# Nanobody edits against sulfur carrier protein ThiS

The target is sulfur carrier protein ThiS from Bacteroidota.

Target sequence: MNITINSKFLELPSNATLSQAILLHIGESAKGLAVALNAEVIPKANWDTQILYPNDQILIIKATQGG

Starting nanobody, numbered sequentially along the chain: QVQLVESGGGLVQPGGSLRLSCAASGSFSKESVVGWYRQAPGKQRELVAHINSGGSTGYADSVKGRFTISRDNAKNTVYLQMNSLKPEDTAVYYCNEFAVDEDYDDEDHPKVYMSWGQGTQVTVSS

Here is the predicted structure of the unmutated complex.
Amino acid sequence: MNITINSKFLELPSNATLSQAILLHIGESAKGLAVALNAEVIPKANWDTQILYPNDQILIIKATQGG
Amino acid sequence: QVQLVESGGGLVQPGGSLRLSCAASGSFSKESVVGWYRQAPGKQRELVAHINSGGSTGYADSVKGRFTISRDNAKNTVYLQMNSLKPEDTAVYYCNEFAVDEDYDDEDHPKVYMSWGQGTQVTVSS
């Protein structure tokens, strides 16, 4: 299935989770990330259980530590 | 959190142009993305364009090359320049700030917020 992260297309298997999509996008660390799915904030505790569907739109921002 | 007000919508013929404005009551967060979403009747709200605090932009494929998002930090305003408008661009356009609270202390549960404007109608019709 095809979804977007920050307006870039990403091809995922069926039933992929938000956690899997984030890992593919960033590669290493999920530290300090905020994520919205279809204009709704998804807390990190829910990333592993959030199932993605075709054409889902994800925005990811990184919070800066220590300013 | 800032309050957001959209303006600049209206009725325009195909091929025409409009410039939407999203005025904020204060400064946008340094840890944020400001986006334009749109919702046509009977459809889900979709992300059209976004710009981060550093000026990096992104666009939906359906608007690339026709729409340009920009920001003016002195005016606390984000713009969407819409050129070569098509009937399928007809929708209510919403401005959104997706932001992280700069003073949070929990990396696993950052304090985030979303602010939405009221929307402005864009109608592209002969």
């Amino acid at each position: 299935m095809n979804i977007t992260i920050n307006s870039k297309f990403l091809e995922l298997p069926s039933n992929a989770t938000l956690s899997q999509a984030i890992l593919l996008h960033i590669g290493e660390s999920a530290k300090g990330l905020a994520v919205a799915l279809n204009a709704e904030v998804i807390p990190k505790a829910n990333w592993d259980t959030q199932i993605l569907y075709p054409n889902d739109q994800i925005l990811i921002i990184k919070a800066t530590q220590g300013g | 959190q800032v309050q957001l007000v959209e303006s600049g919508g209206g009725l325009v013929q195909p091929g025409g142009s409009l410039r939407l404005s999203c005025a904020a009551s204060g400064s946008f967060s340094k840890e944020s993305v400001v986006g334009w979403y749109r919702q046509a009747p009977g459809k889900q709200r979709e992300l059209v364009a976004h710009i981060n605090s550093g000026g990096s932009t992104g666009y939906a494929d359906s608007v690339k090359g026709r729409f340009t998002i920009s920001r003016d930090n002195a005016k606390n305003t984000v713009y969407l320049q819409m050129n070569s408008l098509k009937p399928e661009d007809t929708a209510v356009y919403y401005c959104n700030e997706f932001a992280v609270d700069e003073d949070y202390d929990d990396e696993d549960h950052p304090k985030v917020y979303m602010s939405w404007g009221q929307g402005t109608q864009v109608t592209v019709s002969s």

All structures and effects described here come from computational predictions of the binding interface, not from measurements.

## A99Y

A99Y, in the nanobody's CDR3, gives a large predicted loss. A99 only grazes the target's I61, and with tyrosine there the complex cannot be modelled with confidence. The position probably lacks room for a ring. The starting sequence remains the working design.

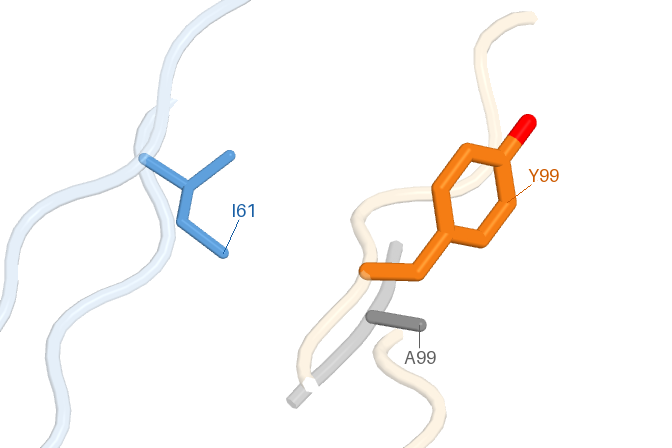
A99Y beside the target's I61, with the old side chain in gray, the new one in orange and target residues in blue. Throughout, dashed lines are the polar contacts of just the one model drawn; the discussion ignores those that don't recur across predictions.

## P110H

The P110H mutant is predicted to bind far more weakly. P110, in CDR3, makes only glancing contact with the target's L33, and the histidine version has no reliable placement. So light a contact suggests that proline matters more for shaping the loop, by restricting its backbone.

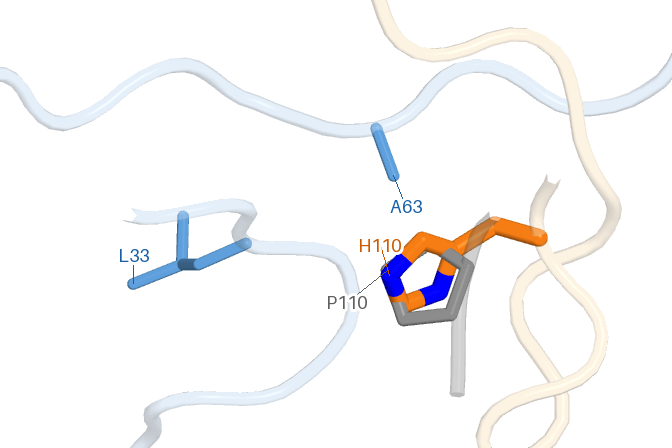
P110H with the target's L33 and A63.

## V33W

V33W is predicted to weaken binding. In CDR1, V33 rests on the target's strand residue I61. Tryptophan keeps that contact, reaches N6 and hydrogen-bonds to the backbone of I60, while the binder's H50 and P110 gain packing on target S7 and G32. The added contacts do not explain the loss, though the bulky ring may fit with some strain.

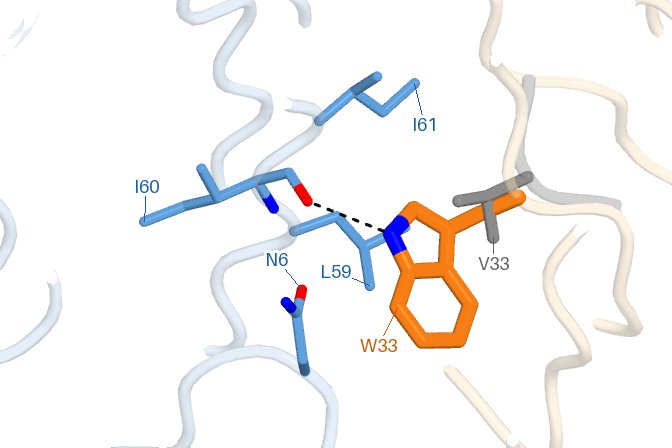
V33W with the target's N6, L59, I60 and I61.

## P110L

P110L is a much poorer predicted binder. Proline's light touch on the target's L33 gives way to an uncertain binding mode. Leucine is nonpolar yet fares as badly as histidine, which points to proline's constrained backbone or compact shape as the useful feature.

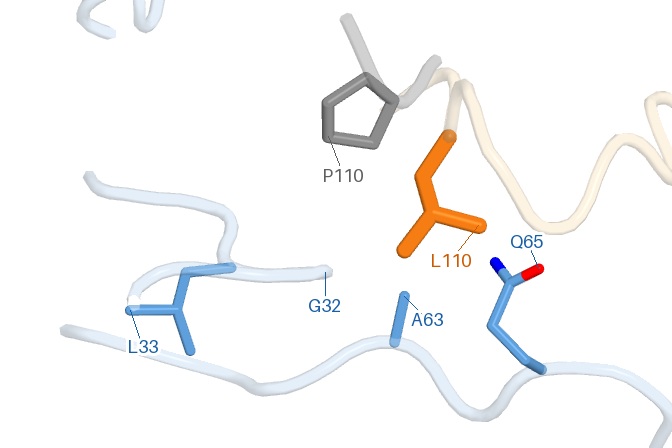
P110L, laid onto the earlier design's pose, with the target's G32, L33, A63 and Q65.

## E107S

E107S is predicted to impair binding. The CDR3 glutamate lies against the target's loop residues K31 and Q65 and forms a salt bridge with K31. Serine is shorter and uncharged, and the mutant cannot be placed confidently, so it is unclear which difference matters.

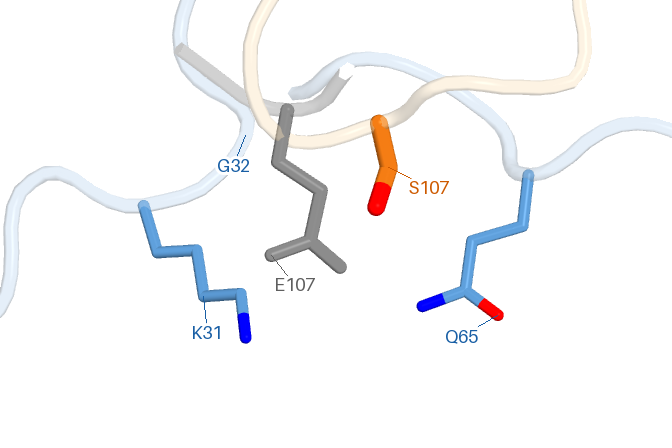
E107S with the target's K31, G32 and Q65.

## D108N

A large predicted loss follows from D108N. D108, in CDR3, just brushes the target's helix residue K44, and the asparagine mutant yields no trustworthy complex. Because the two side chains are nearly the same size, the negative charge may be what counts, either near that lysine or within the binder's own loop.

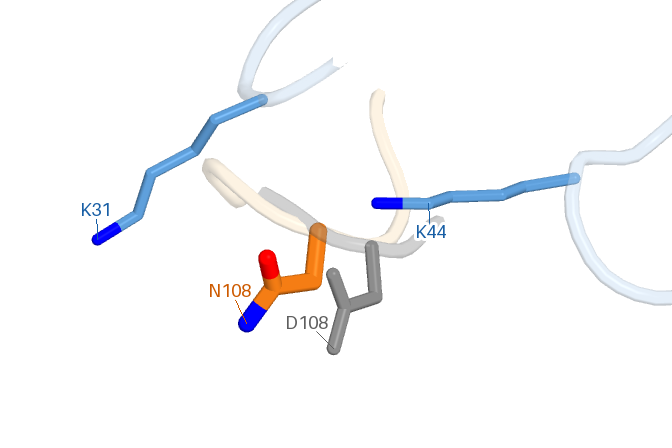
D108N with the target's K31 and K44.

## E107T

The E107T mutant is predicted to bind more weakly. Threonine cannot reproduce glutamate's salt bridge to the target's K31, and the model leaves its position relative to K31 and Q65 unresolved. A short hydroxyl side chain again seems a poor substitute.

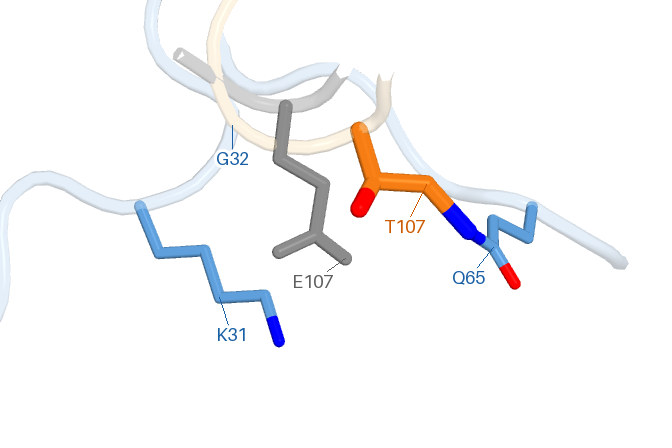
E107T with the target's K31, G32 and Q65.

## D108F

D108F is predicted to impair binding severely. An aromatic ring replaces the acid at the edge of the target's K44, and no dependable pose emerges. Phenylalanine and asparagine have little in common except that both remove the carboxylate, which supports a role for that group.

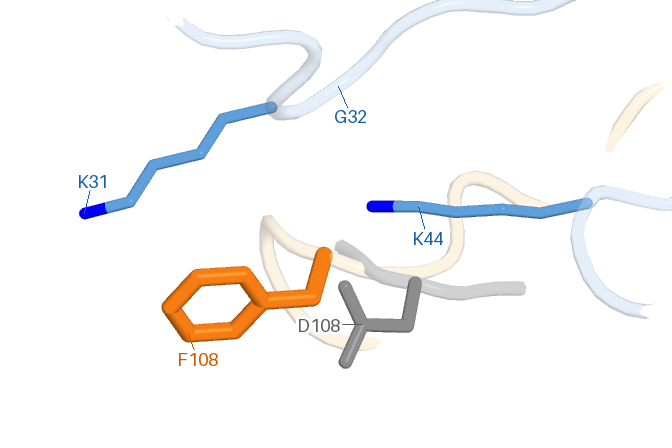
D108F with the target's K31, G32 and K44.

## Y59H

Y59H leaves predicted binding about the same. Tyrosine and histidine at this CDR2 position both skim the target's S7, so the choice of ring appears to matter little at the rim of the interface. The working design keeps Y59.

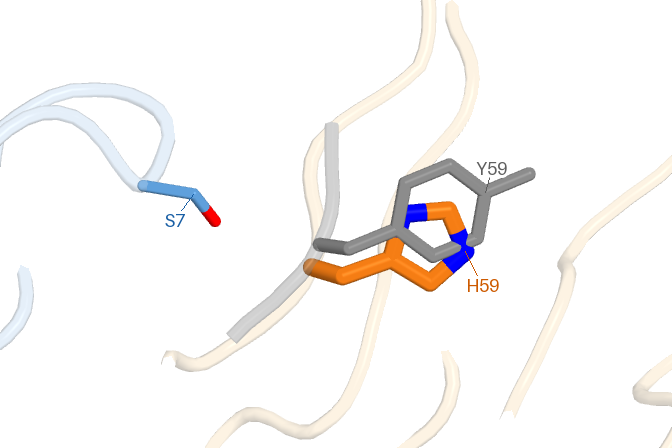
Y59H with the target's S7.

## V33M

V33M makes no clear difference to predicted binding. Methionine preserves valine's contact with the target's I61 and extends to L59. A flexible nonpolar chain seems to fit against this strand more easily than rigid tryptophan, but the extra reach brings no benefit, and V33 stays.

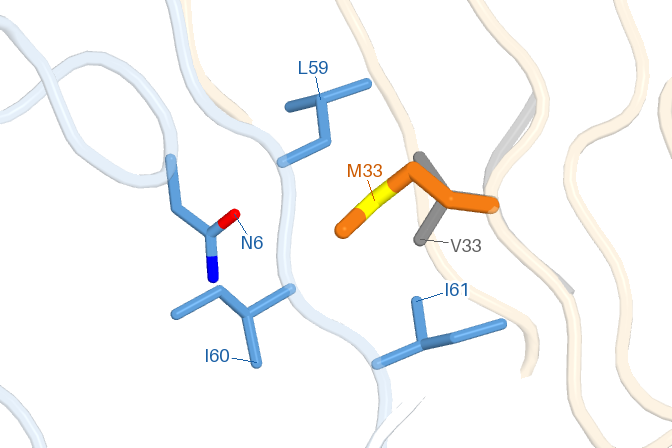
V33M with the target's N6, L59, I60 and I61.

## E107N

Predicted binding is essentially unchanged by E107N. Asparagine gives up the salt bridge with the target's K31 and the packing on K31 and Q65, and only grazes G67. Meanwhile the binder's D108 settles against K31 and its P110 against G32, which may compensate. The salt bridge therefore looks dispensable, although the working design retains E107.

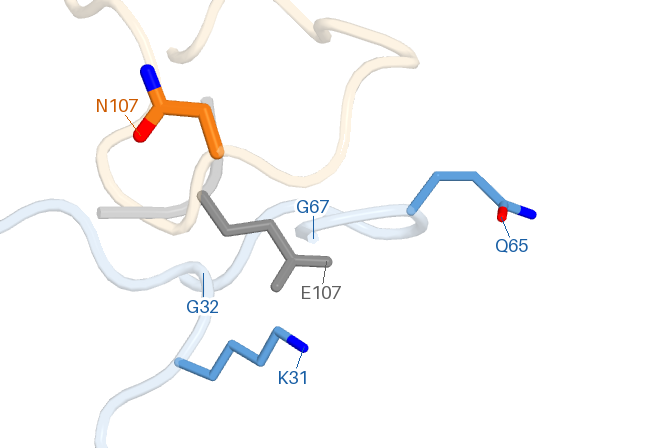
E107N with the target's K31, G32, Q65 and G67.

## V100A

V100A gives a predicted gain and becomes the working design. Like valine, alanine at this CDR3 position sits against the target's I61 and A63. The binder's P110 gains contact with G32 and A63, while its E31 loses a hydrogen bond to target T64. Trimming the side chain plausibly lets CDR3 lie closer to the surface.

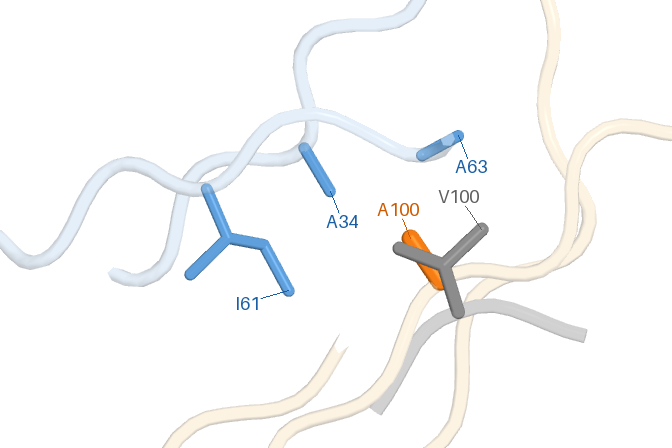
V100A with the target's A34, I61 and A63.

## E107D

Added to the V100A design, E107D is neutral for predicted binding and is not kept. Aspartate packs on the target's K31 and forms a salt bridge with it, just as glutamate does. The tolerated residues, E, D and N, all carry a side-chain carbonyl that S and T lack, which may matter more than charge.

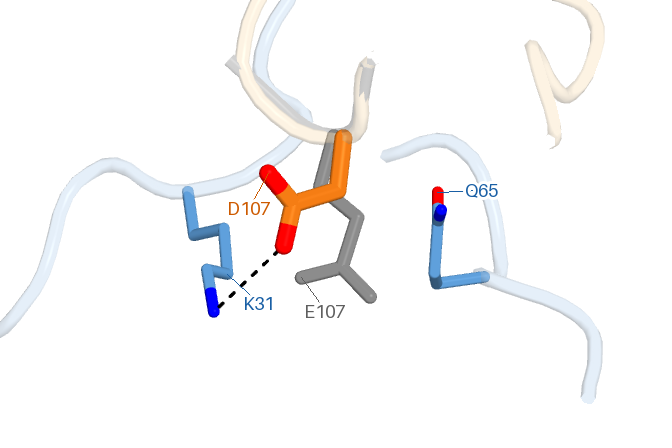
E107D with the target's K31 and Q65.

## V112N

The V112N mutant is a far poorer predicted binder. V112, in CDR3, covers the target's A34 and V41, and with asparagine the docking becomes uncertain. Burying an amide against these nonpolar side chains would probably cost its hydrogen bonds to water without replacing them.

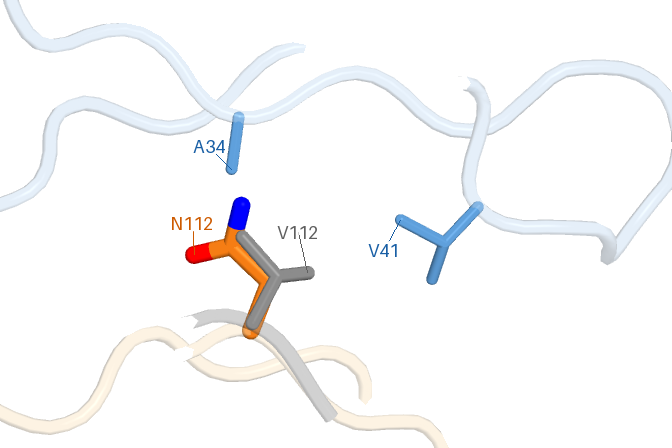
V112N with the target's A34 and V41.

## E31D

E31D is predicted to strengthen binding and joins V100A in the working design. Both acids at this CDR1 position pack on the target's A63 and T64, but aspartate adds hydrogen bonds to the backbone and side chain of T64. The binder's neighboring K30 also begins hydrogen-bonding to T64, although its P110 loses contact with A63. The shorter acid seems to bring CDR1 into better register with this target loop.

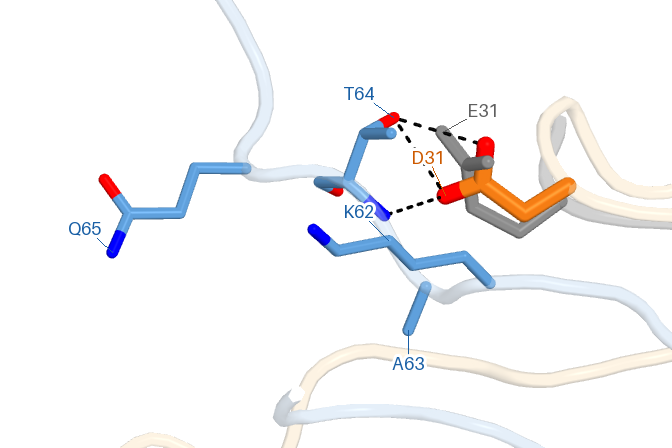
E31D with the target's K62, A63, T64 and Q65.

## V112F

V112F is predicted to weaken binding sharply. Phenylalanine keeps the target's A34 but leaves V41 for L33 and A63. Other CDR3 contacts disappear too: the binder's A100, H109 and P110 come away from target I61, K44 and L33, respectively. The ring probably displaces the loop. Taken with V112N, this suggests a site that needs both nonpolar character and modest size.

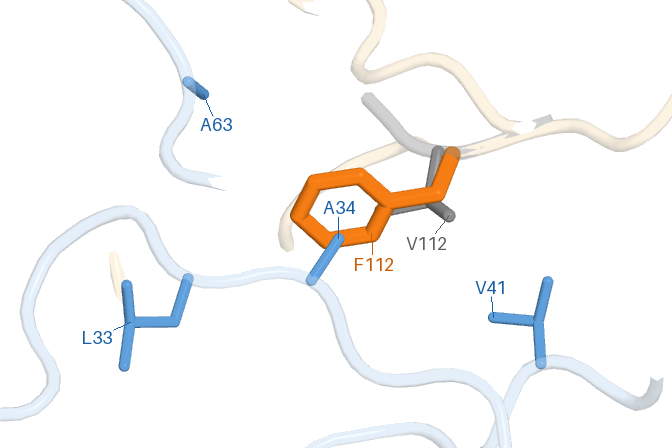
V112F with the target's L33, A34, V41 and A63.

## F98H

F98H brings a large predicted loss. In CDR3, F98 spans a hydrophobic patch formed by the target's A34, V35, A36, V41, L59 and I61, mostly strand residues. With histidine, the prediction does not settle on a credible arrangement. Its smaller, polar ring is likely a poor match for that surface.

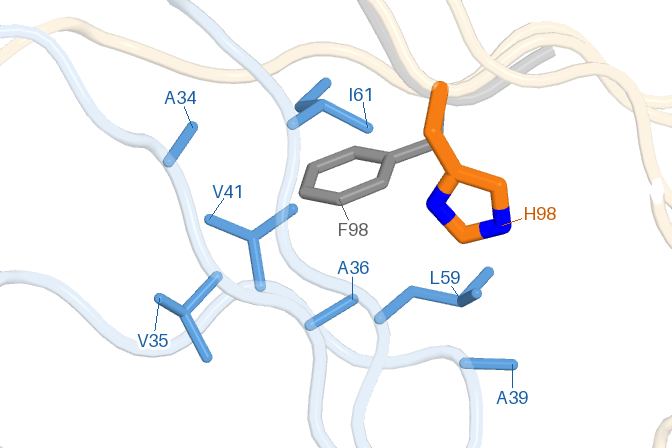
F98H with the target's A34, V35, A36, A39, V41, L59 and I61.

## P110Q

The P110Q mutant is predicted to bind much more weakly. In the working design, P110 now packs on the target's G32 and L33, whereas the glutamine model is too uncertain to assign contacts. Aromatic, aliphatic and amide replacements all fare badly, consistent with a need for proline's own geometry.

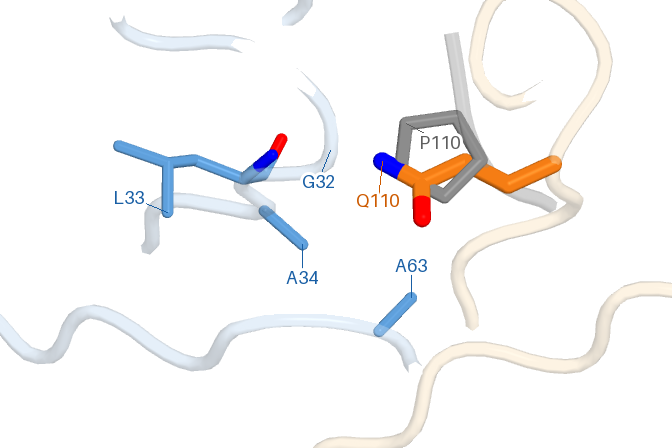
P110Q with the target's G32, L33, A34 and A63.

## E102Y

E102Y is predicted to improve binding and is carried forward. The CDR3 glutamate packs only on the target's Q65, while tyrosine covers A63, T64 and Q65, and the binder's P110 regains A63. A broad ring can plausibly lie along this loop, whose contacted residues offer no positive charge to reward an acid.

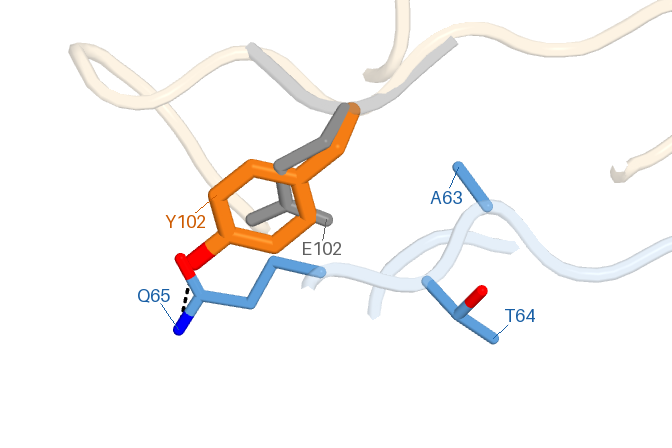
E102Y with the target's A63, T64 and Q65.

## The resulting design

The best design combines E31D, V100A and E102Y. It is a far better predicted binder than the starting nanobody, and its interface is modelled with confidence.

Final sequence: QVQLVESGGGLVQPGGSLRLSCAASGSFSKDSVVGWYRQAPGKQRELVAHINSGGSTGYADSVKGRFTISRDNAKNTVYLQMNSLKPEDTAVYYCNEFAADYDYDDEDHPKVYMSWGQGTQVTVSS

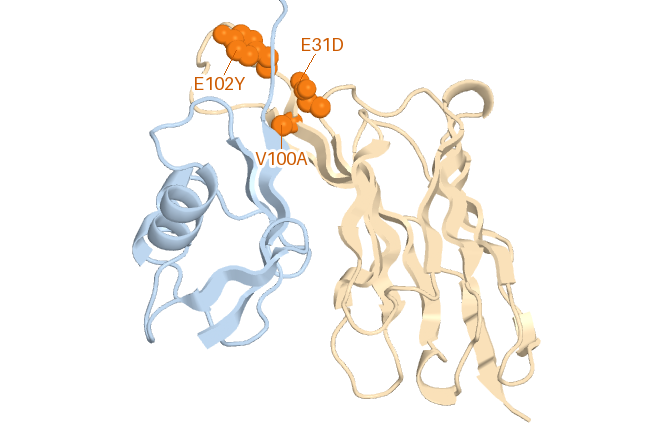
The whole final complex, with the target in pale blue, the binder in pale orange and side chains that differ from the start as orange spheres.

## What the predictions favor against ThiS

The predictions favor close nonpolar packing on the target's patch around A34, V41, L59 and I61. On the binder, that means phenylalanine at 98, a compact hydrophobe such as valine at 112, alanine at 99 and 100, and valine or methionine at 33. Around this core, the binder's Y37, M114 and W116 meet target A39, its L47 and H50 meet L59, and its D61 meets F9, though no edit tests these positions.

All the predicted gains arise at positions touching the target's stretch from I61 to Q65. Besides the small side chain at binder position 100, this region favors aspartate at 31, hydrogen-bonding to T64 alongside the binder's K30, and tyrosine at 102 lying over the loop.

Near the target's K31, G32, L33 and K44, the models favor keeping the binder's P110 and D108. Both are highly sensitive despite faint starting contacts, so a light touch does not mark a residue as free to change. Binder position 107 accepts glutamate, aspartate or asparagine, and position 59 accepts tyrosine or histidine.

The edits to avoid, on these predictions, are large rings at binder positions 33, 99 and 112, polar replacements at 98 and 112, serine or threonine at 107, and removal of the acid at 108 or the proline at 110.